An antibody Fv against a UTRA domain-containing protein

The starting design is an antibody Fv, a heavy and a light variable domain, set against a UTRA domain-containing protein from Streptomycetaceae.

Target: MSINVTLAKESFTCGVPTEHESKTLKIGSAVPVIRYTRRHVAEDGRIVEVAFPIVRRGDTTVVEFDIPLD

Starting design: VH: EVQLQESGPSLVKPSQTLSLTCSVTGDSITSGYWNWIRKFPGNKLEYMGYIDYSGITLYNPSLKSRISITRDTSKNQYYLQLNSVTTEDTATYYCARIIPNELMSYWGQGTTLTVSS VL: DVLMTQTPLSLPVSLGDQASISCRSSQSYIDSNGDPLFEWYLQKPGQSPKLLIYKASNRASGVPDRFSGSGSGTDFTLKISRVEAEDLGVYYCFQFGISSWTFGAGTKLELK

A model of the two together, with the target as the first chain:
Amino acid sequence: MSINVTLAKESFTCGVPTEHESKTLKIGSAVPVIRYTRRHVAEDGRIVEVAFPIVRRGDTTVVEFDIPLD
Amino acid sequence: EVQLQESGPSLVKPSQTLSLTCSVTGDSITSGYWNWIRKFPGNKLEYMGYIDYSGITLYNPSLKSRISITRDTSKNQYYLQLNSVTTEDTATYYCARIIPNELMSYWGQGTTLTVSS
Amino acid sequence: DVLMTQTPLSLPVSLGDQASISCRSSQSYIDSNGDPLFEWYLQKPGQSPKLLIYKASNRASGVPDRFSGSGSGTDFTLKISRVEAEDLGVYYCFQFGISSWTFGAGTKLELK
Repeated sequence: MSINVTLAKESFTCGVPTEHESKTLKIGSAVPVIRYTRRHVAEDGRIVEVAFPIVRRGDTTVVEFDIPLD
Repeated sequence: EVQLQESGPSLVKPSQTLSLTCSVTGDSITSGYWNWIRKFPGNKLEYMGYIDYSGITLYNPSLKSRISITRDTSKNQYYLQLNSVTTEDTATYYCARIIPNELMSYWGQGTTLTVSS
Repeated sequence: DVLMTQTPLSLPVSLGDQASISCRSSQSYIDSNGDPLFEWYLQKPGQSPKLLIYKASNRASGVPDRFSGSGSGTDFTLKISRVEAEDLGVYYCFQFGISSWTFGAGTKLELK
């Protein structure tokens, strides 16, 4: 009934583009892609939702985040 | 049908915190993505950020140090705070339900907020 | 960080004209089905923005078929086949990215 989401997991995976991905992104078939997903995980470990799936070319992708220092 | 309504002050002094409320009817804020957008004089739109159905937020990097989006699921409301405002934050503020690649979006009517001494 | 370049910024038309608005993005994003994470919005005078096109080419609910969107990669176009008075306003492109969602600067469609 009530599902407690306790964790959001963000994943970046690299792969070979599908034909459709290559065409839509306008990249060659040898250009890797990065697939980003965010999964919401319940307290019992079930994946409740796969949110916000995004694919982009991987050869120019930089991932940055800030880590606050005290 | 989903309806959103912004509320809050229409005038804020520089260096203060802008605080707005979005009241949602016709759907629960535990479903979907709940956004803040502003329109500057001259018609430029700026996406500010969201709080999603699980309470997870995304903020525009240009606002990241000043913005906070929170919610109260029992009131079906979500909130915008923007710290340390200047006159450049004068805009019409919209709350909206926007979900990537869905066929509908829902917007409030907007509220104009002026930052002035 | 995504830069969206929308052209033209102002588009004067006569009723019945065809209109074309272009948007270029510095980054290309698609969803897991391979559809562009790209939309068009219209804000009519005195109203809030409304979704016109999602997935670059799909009309939102209630949008007349005289509106068509096209494009992929980083180049996108909105066309209006016969402009009507109710189509006047400001058109915005919009893209969903991983760390940011971004609007274009807008194109004001107005009568000559």

Numbering runs sequentially along each chain, and binder residues are marked heavy or light. The heavy chain sits on the target's strands, where heavy Y33, Y50 and D52 converge on R38 and the rest of CDR-H2 gathers around H40. CDR-L1 spans the target's helix at H20 to L25 and the strand from I54 to R56, with light I30 hydrogen-bonding to V55, backbone to backbone. CDR-L3 and CDR-H3 meet a hydrophobic patch formed by the target's F12, Y36, F52 and I54. All structures and effects on binding here are computed, not measured.

Heavy P100L is predicted to bind more weakly than the parent sequence. The proline rests on the target's F52, whereas the leucine variant has no reliable pose. Leucine is also hydrophobic, so the loss may reflect proline's compact shape or its restraint on CDR-H3.

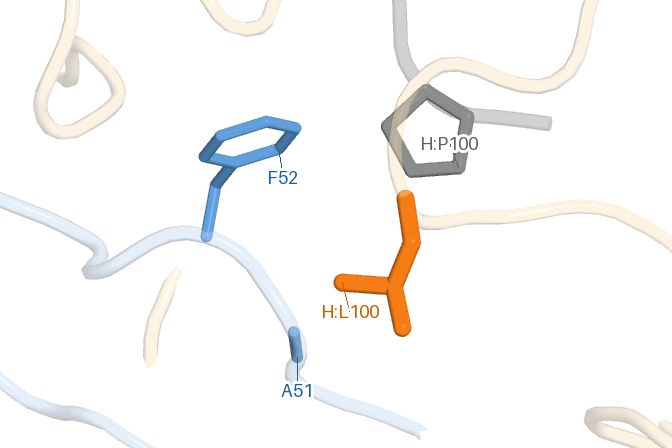
Heavy P100L beside target A51 and F52, with the old side chain gray, the new one orange and the target's residues blue. Throughout, dashed lines are the polar contacts of just the one model drawn; the description keeps to bonds found in a majority of the models.

With light Y29L, the modelled complex weakens. The tyrosine lies against the target's I54 and R56, and with leucine the Fv cannot be placed with confidence. A flat ring probably covers an aliphatic side chain and an arginine better than a shorter, branched group can.

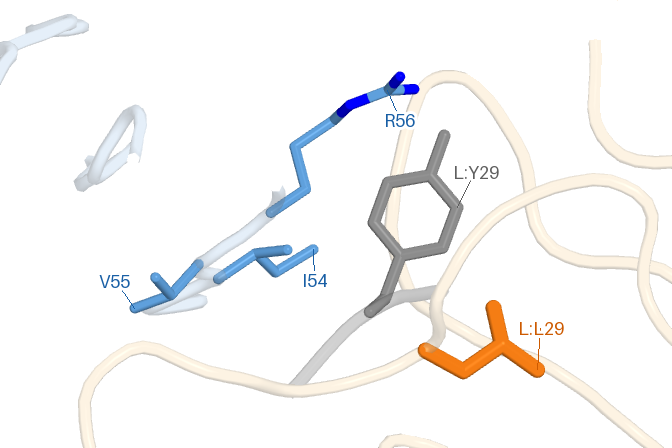
Light Y29L, laid onto the earlier design's pose, with target I54, V55 and R56.

The heavy I56Q variant is expected to bind less tightly than the parent. Isoleucine sits against the target's A8 and H40, and the glutamine variant finds no dependable pose. A flexible amide is plausibly a poor replacement for that nonpolar contact.

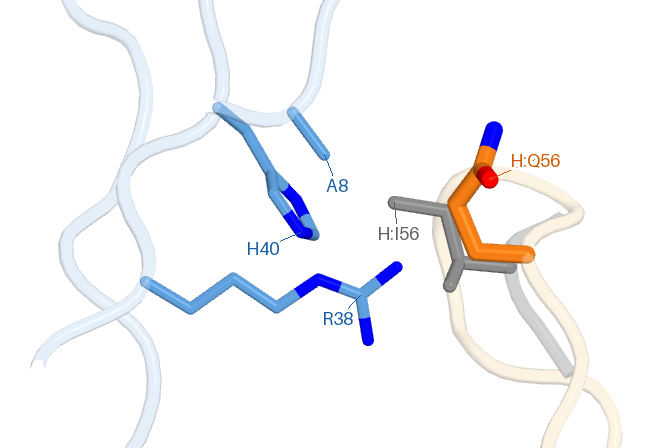
Heavy I56Q with target A8, R38 and H40.

With heavy S54G in place, predicted binding stays level. Serine contacts the target's V5 and hydrogen-bonds to H40, while glycine only grazes V5. Heavy D52 picks up a hydrogen bond to H40, which may compensate. The parent keeps its serine.

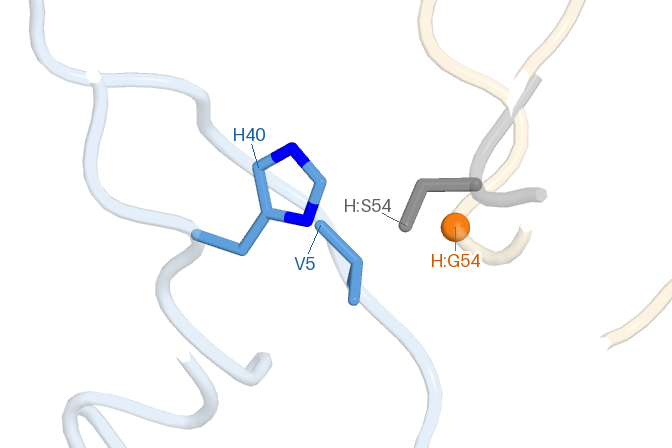
Heavy S54G with target V5 and H40.

Light I98Y appears unfavorable to binding in the model. Isoleucine nestles among the target's F12, Y36 and I54, and tyrosine leaves the pose uncertain. The longer ring and its hydroxyl may be hard to accommodate in this hydrophobic cluster.

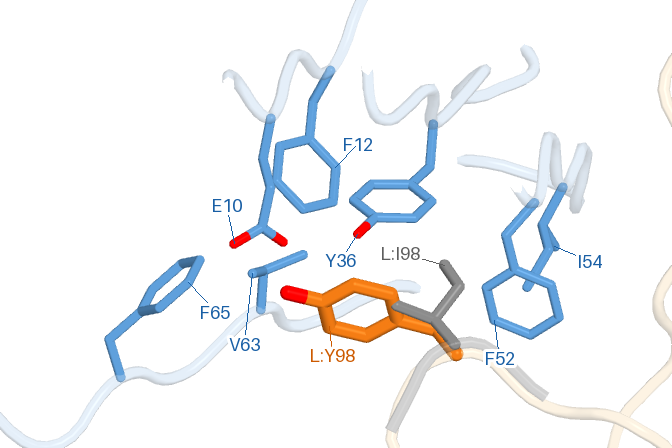
Light I98Y with target E10, F12, Y36, F52, I54, V63 and F65.

For heavy Y53N, computed affinity improves over the parent. Tyrosine leans on the target's H40 and E49 and hydrogen-bonds to H40. Asparagine gives up those interactions and hydrogen-bonds to E49, suggesting that a small donor suits the carboxylate better than a ring does. Light I98 also gains contact with the target's R56, so the benefit may not be wholly local. This variant becomes the parent sequence.

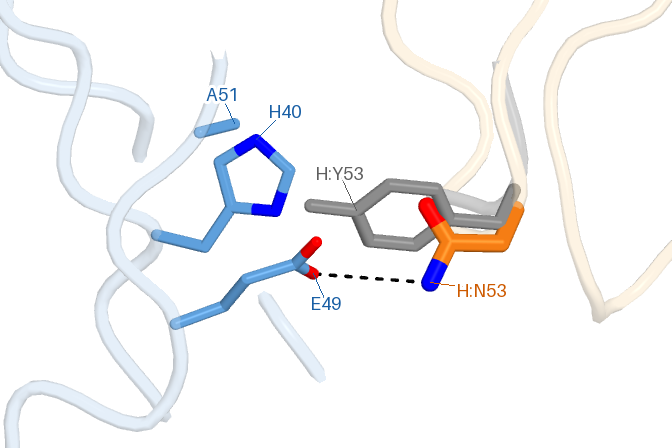
Heavy Y53N with target H40, E49 and A51.

Heavy Y33D is predicted to be far weaker than the new parent. In that parent the tyrosine only brushes the target's R38, A51 and F52, so its contacts hardly explain the size of the loss. The aspartate variant has no trustworthy pose. Perhaps the ring supports the neighboring loops, or a further carboxylate is unwelcome near heavy D52 and the target's E49.

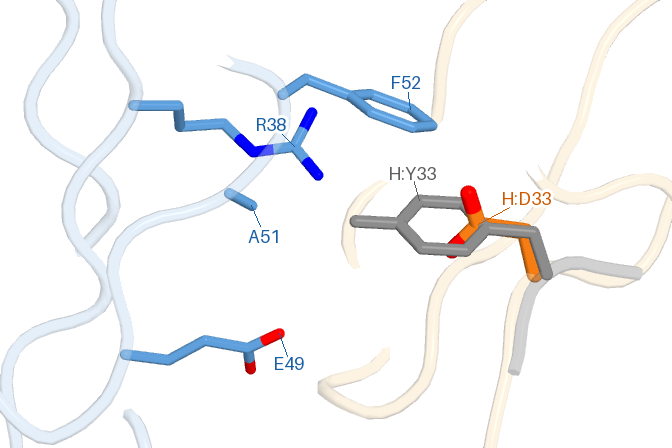
Heavy Y33D, laid onto the earlier design's pose, with target R38, E49, A51 and F52.

Light G34H greatly weakens the modelled complex. The glycine's backbone hydrogen-bonds to H20 and T24 on the target's helix, and with histidine no convincing pose emerges. So close an approach probably leaves little room for a side chain, and the loop may need a backbone conformation that favors glycine.

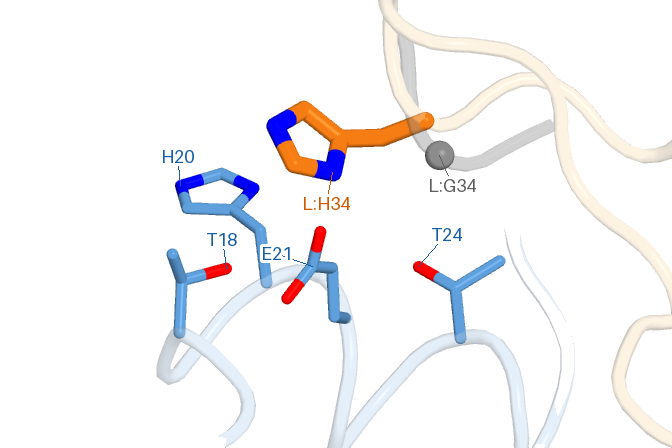
Light G34H with target T18, H20, E21 and T24.

The light S28A variant is expected to bind more tightly than the parent. Serine and alanine alike make only glancing contact with the target's L25, V55 and R56. Next door, light Q27 trades its hydrogen bond to R56 for packing against it. These contacts do not clearly explain the gain, which may come from a subtle adjustment of CDR-L1. The alanine is carried forward alongside heavy N53.

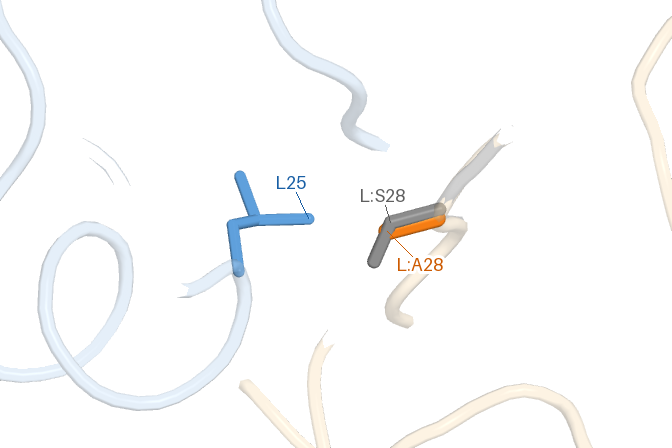
Light S28A with target L25.

With light L37Y, predicted binding is about unchanged. Leucine touches the target's I54, while tyrosine extends over F52 and P53 as well and hydrogen-bonds to the P53 backbone. Light N33 also gains a backbone hydrogen bond to the target's H20. The richer contacts bring no clear benefit, possibly because burying polar groups has its own cost, and leucine stays.

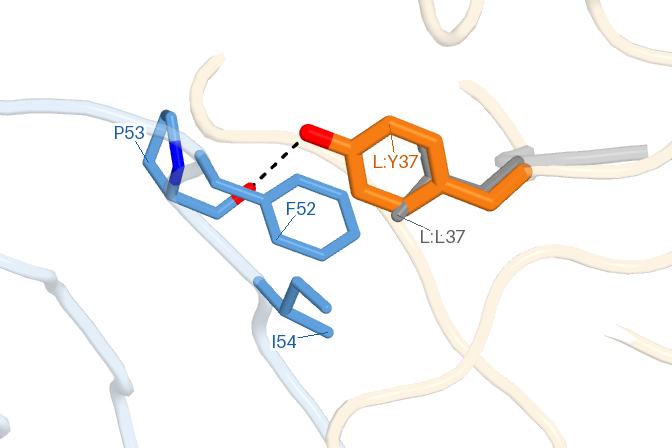
Light L37Y with target F52, P53 and I54.

In the model, light W101L works against binding. Tryptophan packs against the target's F52, but leucine makes no lasting contact with the target. Heavy P100 loses F52 too, and heavy Y33 loses a hydrogen bond to R38 that it makes in the current parent. The indole thus seems both to reach the target and to steady the adjoining heavy-chain loops.

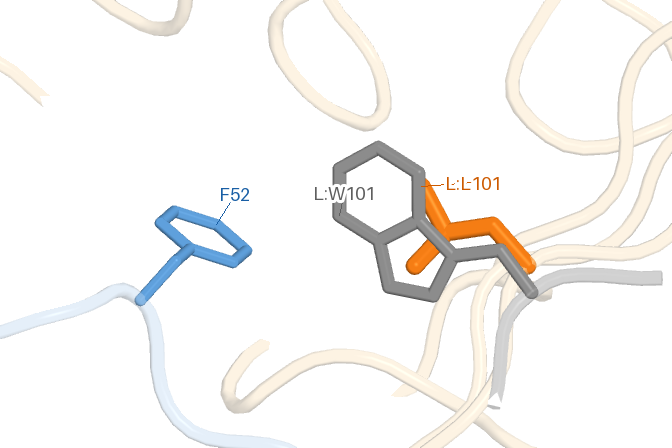
Light W101L with target F52.

For heavy D52N, computed affinity declines sharply. Aspartate forms a salt bridge with the target's R38, and the asparagine variant cannot be positioned reliably. Since the two side chains are nearly the same shape, the negative charge is very likely what matters.

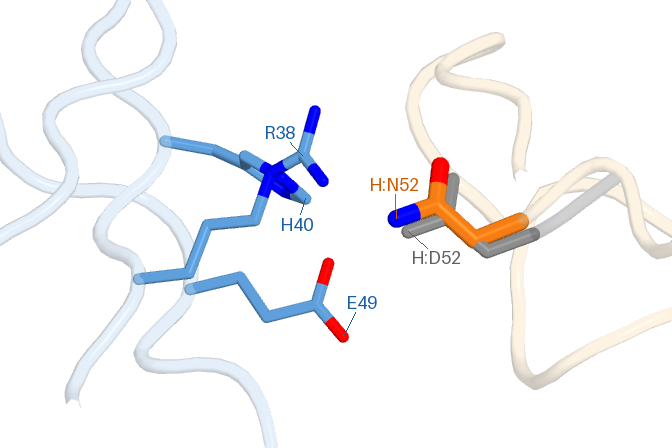
Heavy D52N with target R38, H40 and E49.

Light Y29F is predicted to be weaker than the parent. Phenylalanine still lies against the target's I54 and R56, heavy S54 gains packing on H40, and light Q27 recovers its hydrogen bond to R56. The contacts therefore do not account for the loss. The hydroxyl seems to contribute, although it has no identified hydrogen bond to the target.

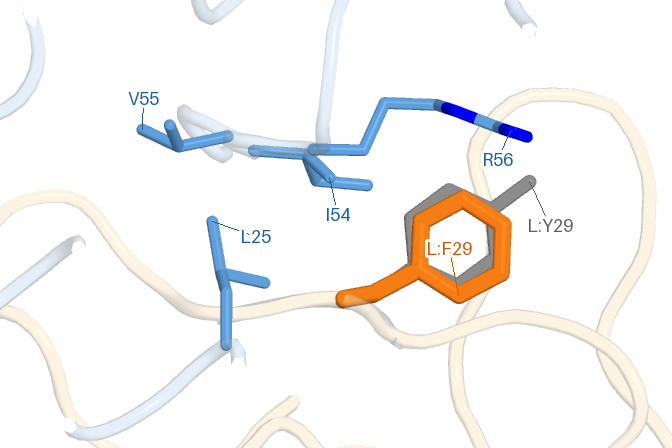
Light Y29F with target L25, I54, V55 and R56.

With light P36L, the modelled complex strengthens. Both residues pack against the target's T24. Elsewhere, light G34 loses its hydrogen bond to T24, light S72 loses contact with the same residue, and heavy P100 comes away from F52. Leucine may cover T24 better or let CDR-L1 relax, but the contacts alone do not explain the improvement. The substitution joins the parent sequence.

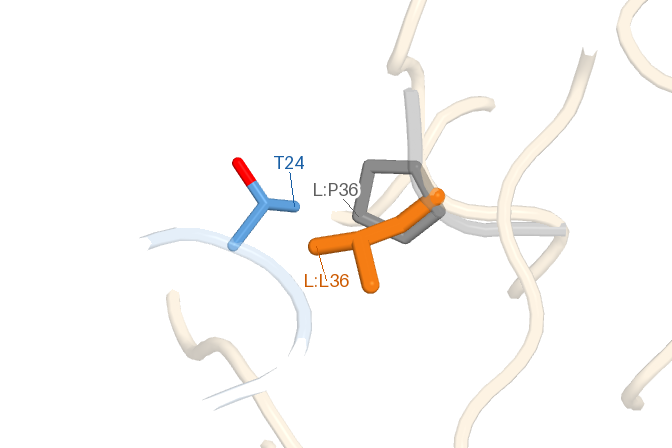
Light P36L with target T24.

The light Y29W variant is expected to bind far less tightly than the parent. Tyrosine's fit against the target's I54 and R56 gives way to an unresolved pose, perhaps because the indole is too broad. Together with leucine and phenylalanine, this suggests that the site prefers tyrosine's particular size and polar tip to hydrophobic or aromatic character as such.

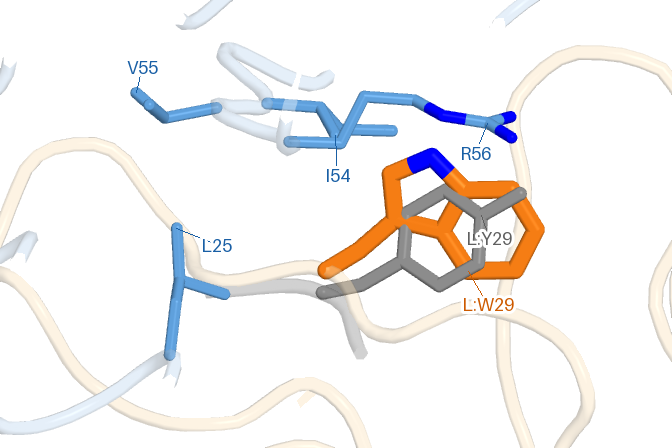
Light Y29W with target L25, I54, V55 and R56.

The best design overall carries heavy Y53N, light S28A and light P36L. It is predicted to bind far better than the starting design, with moderate confidence in the modelled interface. That model also shows a framework salt bridge from heavy K64 to the target's D66.

Final design: VH: EVQLQESGPSLVKPSQTLSLTCSVTGDSITSGYWNWIRKFPGNKLEYMGYIDNSGITLYNPSLKSRISITRDTSKNQYYLQLNSVTTEDTATYYCARIIPNELMSYWGQGTTLTVSS VL: DVLMTQTPLSLPVSLGDQASISCRSSQAYIDSNGDLLFEWYLQKPGQSPKLLIYKASNRASGVPDRFSGSGSGTDFTLKISRVEAEDLGVYYCFQFGISSWTFGAGTKLELK

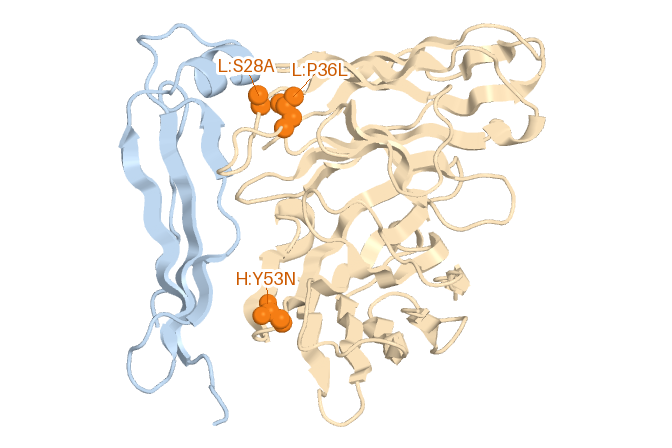
The whole final complex, with the target pale blue, the binder pale orange and the side chains that differ from the start as orange spheres.

On the heavy chain, the predictions favor a negative charge at position 52 facing the target's R38, a small hydrogen-bond donor at 53 for E49, and a nonpolar side chain at 56 against A8 and H40. Heavy Y33 and P100 are worth keeping even though their direct contacts come and go. On the light chain, they favor tyrosine at 29 over the target's I54 and R56, isoleucine at 98 among F12, Y36 and I54, and tryptophan at 101 against F52. Light I30 holds its backbone pairing with V55, though it is never varied. Near the target's helix, the preferred light-chain residues are alanine at 28, glycine at 34 and leucine at 36.

Heavy 54 tolerates glycine and light 37 tolerates tyrosine, without predicted gain. The models argue against neutralizing heavy D52, putting an acid at heavy 33 or an amide at heavy 56, adding bulk at light 34 or 98, shrinking light W101, and exchanging light Y29 even for another aromatic residue.